Side-chain replacements in an antibody Fv against a Bacillota addiction module antitoxin

The starting design was an antibody Fv that sat across a helix, a strand and the adjoining loops of an addiction module antitoxin from Bacillota. Its heavy chain supplied most of the interface, with the light chain alongside. All structures, and all verdicts on whether binding rose, fell or held, were computed rather than measured.

Target sequence: MKMKYRIEYEKSCVKYLKKLDKNTQIRIINAINQLPFGDIKRLQGSTEDYRLRVGQYRVIFSRYEEELLVKIIQISPRGQIYK

Starting design: VH: QVQLVQSGAEVKKPGASVKVSCKAFGYTFSTYNIHWVRQAPGQGLEWVGWIFPLLGLTNYAQKFQGRVTMTRDTSISTAYMELSRLRSDDTAVYYCARLGAVDFNEPIRYYWGQGTMVTVSS VL: DIQMTQSPSSVSASVGDRVTIACRASQSVSSWLNWYQQRPGKAPQLLIYAASSLASGVPSRFSGSGSGTDFTLTINSLQPEDFATYYCQQRYSTPYTFGGGTKLEIK

Predicted structure:
Amino acid sequence: MKMKYRIEYEKSCVKYLKKLDKNTQIRIINAINQLPFGDIKRLQGSTEDYRLRVGQYRVIFSRYEEELLVKIIQISPRGQIYK
Amino acid sequence: QVQLVQSGAEVKKPGASVKVSCKAFGYTFSTYNIHWVRQAPGQGLEWVGWIFPLLGLTNYAQKFQGRVTMTRDTSISTAYMELSRLRSDDTAVYYCARLGAVDFNEPIRYYWGQGTMVTVSS
Amino acid sequence: DIQMTQSPSSVSASVGDRVTIACRASQSVSSWLNWYQQRPGKAPQLLIYAASSLASGVPSRFSGSGSGTDFTLTINSLQPEDFATYYCQQRYSTPYTFGGGTKLEIK
């Protein structure tokens, strides 16, 4: 039986998304809603954190298998280092 | 279990508007896109657009830009599609669908409403 | 907009046959290509996603292949329940356009 992950967004990500132009919001939302499809890499030194690349942006998300949860924790321009 | 339940069939005259509802059950409504797809009798599938409920953000196929409005009410987990200035070639079954699922355990599954027949006739 | 062209528009085949349906995009869609099955009077159902991955509950006699602009759905050992219309859809960029459909009829 296939269990579905729910998606949650950190408040800071929602706030950041609202500051972006509409076309950029659309591209990022499309990409998130198609997970696990896309340009995804696991962050070094983590078992739960991943990076999804969307054009000039990266989306950091955490995958919690026990809770069946994907949490969008950061959205930023490419080139920023997330620790 | 995930389910999408749509409003009932509609008969409209040319020039009128129609608003179809799509109530979602069994998942977190606000964080998944709801797509709208239509199918004219005996014809293929046509993508109309999507809404992202958390932000109310919409994306419409250019063909429908200016005539379609997608909205939602997150308090009742319901999406709406309104199509204005109806003409006979808008006669179709209109589906809402969750055409994406965050699922790291393959295989993936999509969810469709039962469809709403909208008939436009003089 | 990316146009999706399916061929053939219809096909008649016998139970046990191998059937191949083609889908071509007007420009590259990478592997962002889905296949759907639609039985009469019902909503479409996902068969294949990401060009080649089977959706939940889909029998292994279905397979998908291709990338870029040319894609193929193959049904091995056709069964009576496979009598339906099949659509491809690109998910690369909006509008997420569908192919025109291929109606599969049993002889």

Residues are numbered sequentially along each chain. Heavy-chain CDR-H1 lay along target Tyr5, Ile7 and Tyr9, while CDR-H2 set aromatic rings and leucines against target Tyr9 and helical residues including Leu17, Ile26 and Ile29. CDR-H3 reached target Leu35, Pro36, Phe61 and Val70, and the light chain met target Asn30, Gln34, Phe37 and Gly38. Each step was compared with the reference, meaning the best design up to that point.

The first step, light-chain Arg91→Asn in CDR-L3, was predicted to bind the target more tightly. Arginine had only grazed target Gln34, whereas asparagine formed a hydrogen bond with it. A short, neutral amide probably suited this polar partner better than a long, charged side chain. The variant became the reference.

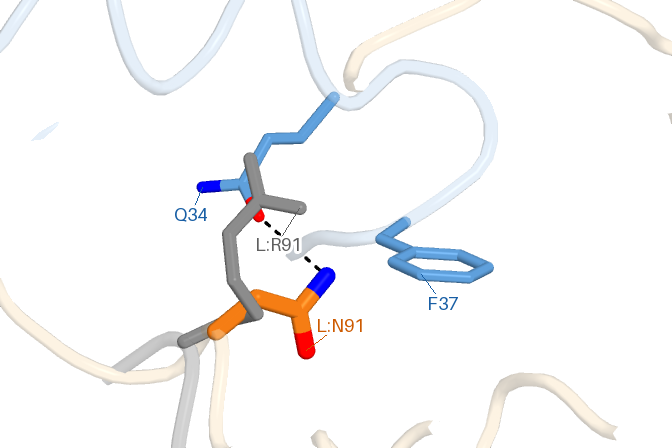
Light-chain Arg91→Asn is shown with the old side chain in gray, the new one in orange, and target Gln34 and Phe37 in blue. Only one of the repeated predictions is pictured each time, with dashes for its possible hydrogen bonds; the text follows the consensus of the predictions, so the two can differ.

The heavy-chain Glu106→Ser variant, in CDR-H3, performed on par with the reference in the calculations. Glutamate had brushed target Lys2, and serine made similarly faint contact with Lys2 and Met3. Neither side chain appeared to contribute much, and the reference stayed as it was.

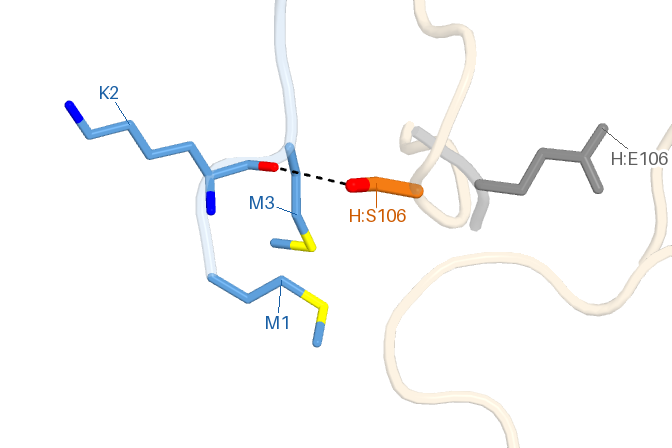
Heavy-chain Glu106→Ser is shown with target Met1, Lys2 and Met3.

In CDR-H2, heavy-chain Leu54→Thr sharply decreased the predicted affinity. Leucine had rested against target Tyr9, while threonine met target Val14 instead. Elsewhere, target Lys4 lost a salt bridge with heavy-chain Asp103 and gained a hydrogen bond with heavy-chain Tyr111. The smaller, more polar threonine probably could not replace leucine's hydrophobic cover of the tyrosine ring, and leucine was kept.

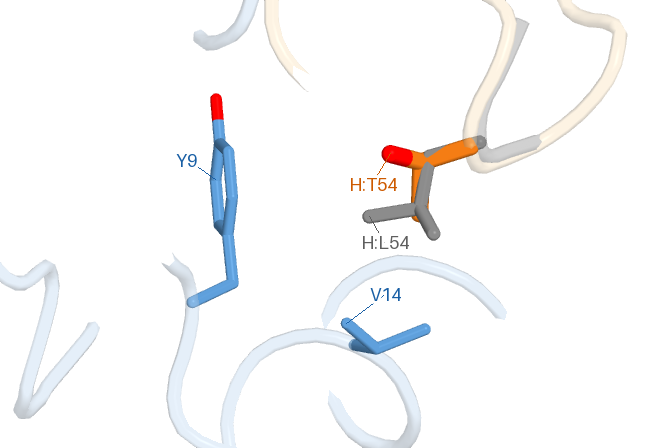
Heavy-chain Leu54→Thr is shown with target Tyr9 and Val14.

Heavy-chain Phe104→Pro, in CDR-H3, was expected to come out behind the reference. The phenyl ring had nestled among target Tyr5, Pro36, Phe61, Arg63 and Val70, of which proline retained only Pro36. Its heavy-chain neighbors also lost contacts: Val102 with target Leu35, Asp103 with target Lys4, and Asn105 with target Arg63. Proline likely underfilled this largely hydrophobic site, and its constrained backbone may have disturbed the loop. Phenylalanine stayed.

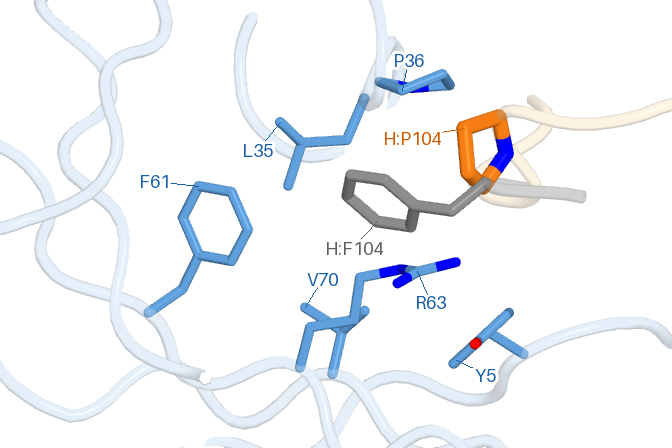
Heavy-chain Phe104→Pro is shown with target Tyr5, Leu35, Pro36, Phe61, Arg63 and Val70.

The binder with heavy-chain Leu55→Val, in CDR-H2, was predicted to underperform the reference by a wide margin. Leucine had touched target Leu17 and Lys18, but valine reached only Lys18. Target Lys4 again traded its salt bridge with heavy-chain Asp103 for a hydrogen bond with heavy-chain Tyr111. Valine is also hydrophobic, which suggested that length and shape mattered here. It was not carried forward.

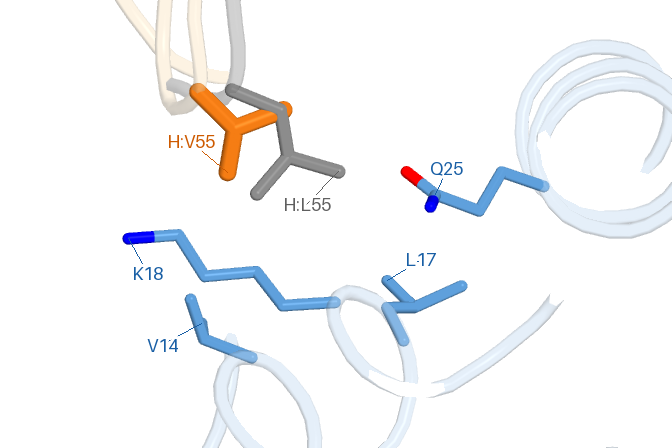
Heavy-chain Leu55→Val is shown with target Val14, Leu17, Lys18 and Gln25.

At the same position, heavy-chain Leu55→Glu greatly hindered modelled binding and was set aside. The variant could not be placed reliably on the target, so its contacts were unknown. Although glutamate might seem a natural partner for target Lys18, putting a charge against nonpolar target Leu17 plausibly cost more than that pairing could return.

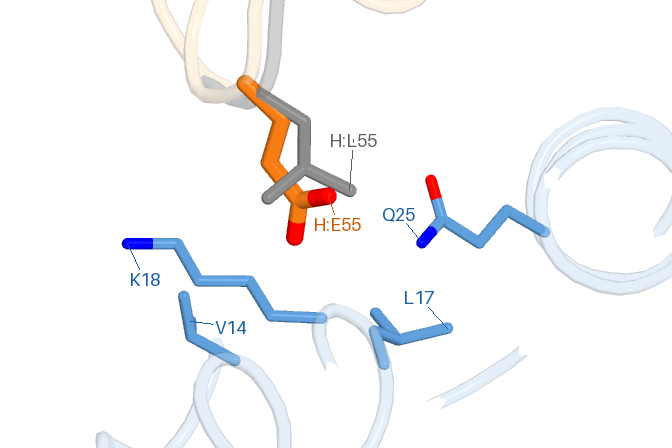
Heavy-chain Leu55→Glu is overlaid on the reference pose, with target Val14, Leu17, Lys18 and Gln25.

With heavy-chain Leu57→Arg, also in CDR-H2, the Fv was predicted to bind far more loosely. In the reference, leucine lay against target Lys22, Gln25 and Ile26, but no dependable arrangement emerged for the variant. Arginine's extra length, and its positive charge near target Lys22, were possible causes. Leucine was retained.

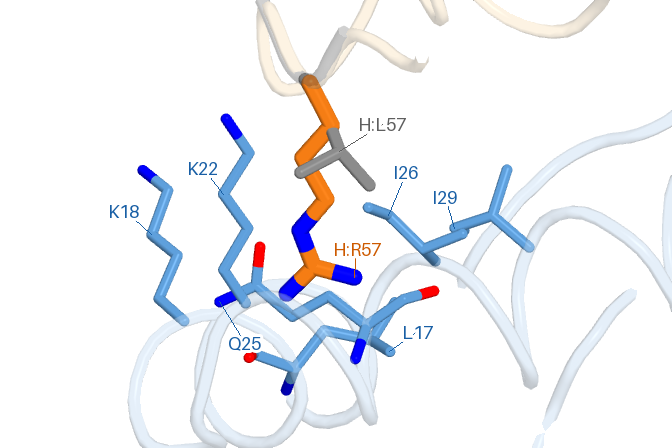
Heavy-chain Leu57→Arg is overlaid on the reference pose, with target residues including Lys22, Gln25, Ile26 and Ile29.

The heavy-chain Phe52→Thr variant, in the same loop, was computed to perform far worse than the reference. Phenylalanine had bridged target Tyr9 on the strand and Ile29 on the helix. The variant's position on the target was uncertain, but threonine was presumably too small and polar to span that surface. The reference was unchanged.

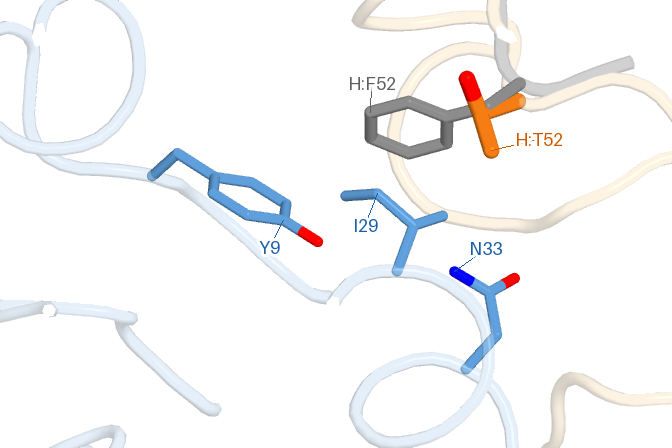
Heavy-chain Phe52→Thr is overlaid on the reference pose, with target Tyr9, Ile29 and Asn33.

Back in CDR-H3, heavy-chain Glu106→Gly increased the predicted affinity. Glutamate's faint contact with target Lys2 disappeared and glycine made no lasting contact of its own, but a backbone hydrogen bond appeared between light-chain Asn91 and target Gln34. Serine had removed the same charge without benefit, so charge alone was an unlikely explanation. Glycine's backbone freedom may have let the loop settle more favorably. This variant became the reference, with light-chain Asn91 retained.

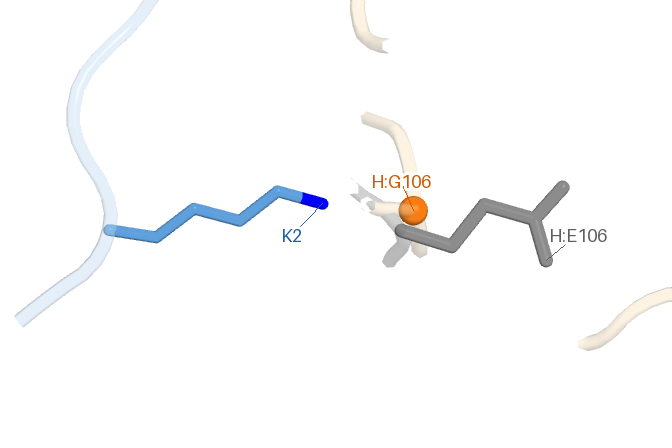
Heavy-chain Glu106→Gly is shown with target Lys2.

Light-chain Val29→Ile, in CDR-L1, was expected to come out level with the reference. Neither residue was in steady contact with the target, so a slightly larger hydrophobic side chain apparently had little to offer. Valine stayed.

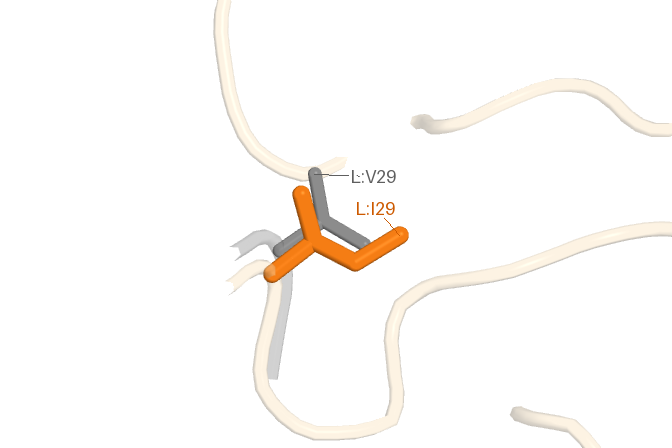
Light-chain Val29→Ile is shown, with no target residue near enough to draw.

The binder with light-chain Pro95→Thr, in CDR-L3, was predicted to outbind the reference. Neither proline nor threonine engaged the target consistently, but neighboring light-chain Thr94 now settled against target Ile26, Arg27 and Asn30. Removing proline's ring may have freed the loop to approach this helix. The replacement joined those already kept, giving a new reference.

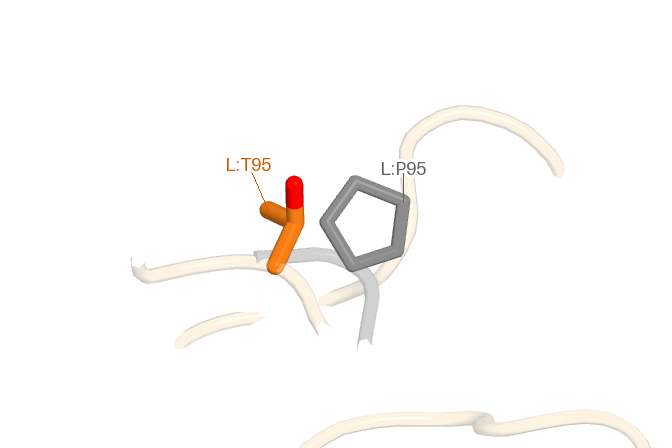
Light-chain Pro95→Thr is shown, with no target residue near enough to draw.

Heavy-chain Val102→Ala, in CDR-H3, was computed to be binding-neutral. Valine had contacted target Tyr5, Ile7, Leu35 and Val70, while alanine kept Ile7 and formed a backbone-to-backbone hydrogen bond with Leu35. Heavy-chain Phe104 and Asn105 picked up target Leu35 and Tyr5, respectively, although a backbone hydrogen bond between heavy-chain Thr31 and target Asn33 was lost. Gains and losses seemed to cancel, and valine was kept.

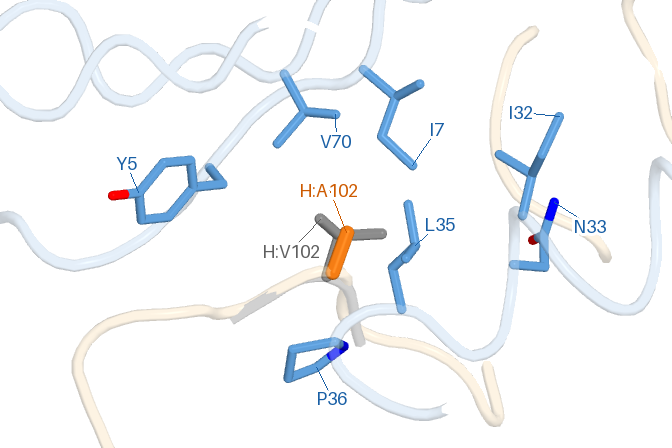
Heavy-chain Val102→Ala is shown with target residues including Tyr5, Ile7, Leu35 and Val70.

With light-chain Tyr96→Arg in CDR-L3, the Fv was predicted to bind much like the reference. Tyrosine had hydrogen-bonded to target Asn30 and Gln34. Arginine, a good hydrogen-bond donor, kept only the link to Asn30, suggesting that the link to Gln34 was dispensable. The replacement was not adopted.

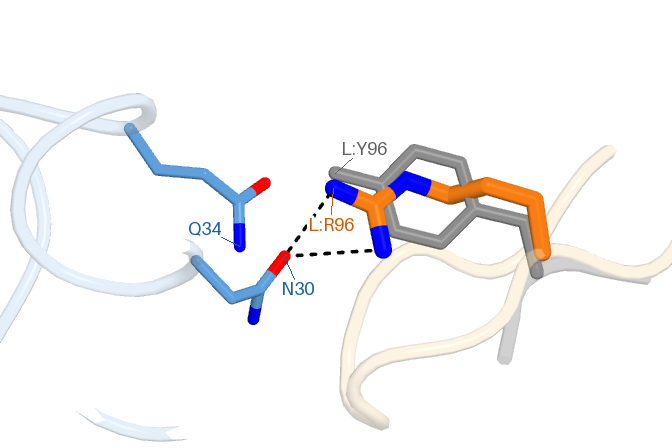
Light-chain Tyr96→Arg is shown with target Asn30 and Gln34.

The light-chain Tyr96→Trp variant performed about as well as the reference in the calculations. Tryptophan merely skimmed target Asn30 and Gln34, and the backbone hydrogen bond between light-chain Asn91 and target Gln34 disappeared. The contacts did not explain why these losses carried no evident cost. Tyrosine remained.

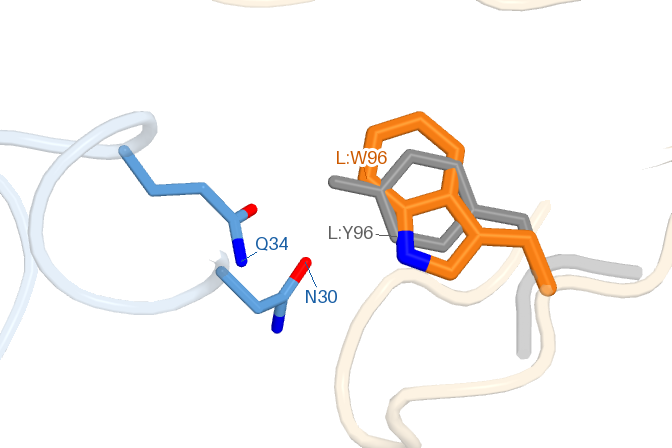
Light-chain Tyr96→Trp is shown with target Asn30 and Gln34.

In CDR-H1, heavy-chain Tyr32→His left the predicted affinity essentially unaltered. Histidine kept tyrosine's contact with target Ile7 but lacked its hydrogen bond to the backbone of target Tyr5. Heavy-chain Thr31 also lost its backbone hydrogen bond with target Asn33, and light-chain Tyr49 its contact with target Phe37. A ring against target Ile7 may have been sufficient, and the reference stood.

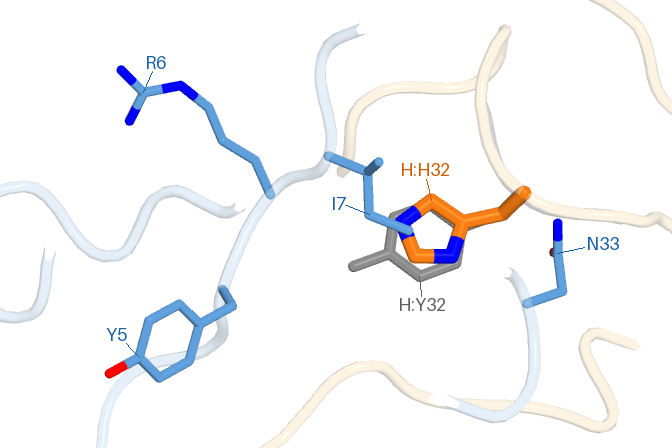
Heavy-chain Tyr32→His is shown with target Tyr5, Arg6, Ile7 and Asn33.

The best design overall combined light-chain Arg91→Asn, heavy-chain Glu106→Gly and light-chain Pro95→Thr. It was predicted to bind far better than the start, and its interface was modelled with confidence.

Final design: VH: QVQLVQSGAEVKKPGASVKVSCKAFGYTFSTYNIHWVRQAPGQGLEWVGWIFPLLGLTNYAQKFQGRVTMTRDTSISTAYMELSRLRSDDTAVYYCARLGAVDFNGPIRYYWGQGTMVTVSS VL: DIQMTQSPSSVSASVGDRVTIACRASQSVSSWLNWYQQRPGKAPQLLIYAASSLASGVPSRFSGSGSGTDFTLTINSLQPEDFATYYCQQNYSTTYTFGGGTKLEIK

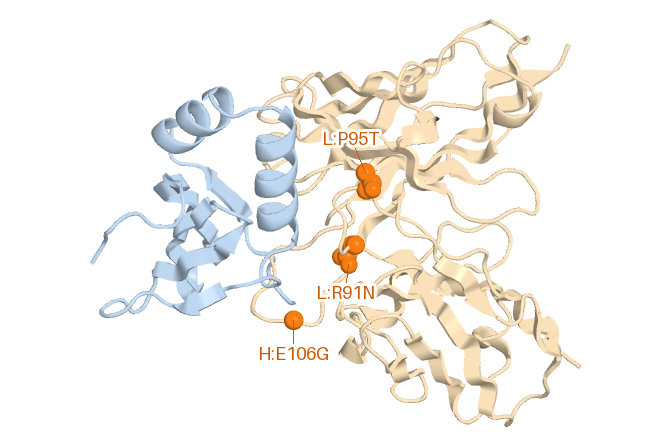
The whole final complex is shown with the target in pale blue, the binder in pale orange, and the side chains that differ from the start as orange spheres.

Against this target, the predictions favored well-fitted hydrophobic side chains on the heavy chain: aromatic Phe52 across target Tyr9 and Ile29, Leu54 on target Tyr9, Leu55 reaching target Leu17 and Lys18, Leu57 beside target Ile26, and aromatic Phe104 among target Tyr5, Pro36, Phe61 and Val70. Around that core, they favored a short amide at light-chain 91 facing target Gln34, along with glycine at heavy-chain 106 and threonine in place of proline at light-chain 95, both of which seemed to act indirectly. Heavy-chain 32 and 102 and light-chain 29 and 96 tolerated the replacements tried, without gain. The changes to avoid, by these predictions, were smaller or charged side chains in the CDR-H2 hydrophobic cluster and proline in place of the aromatic ring at heavy-chain 104.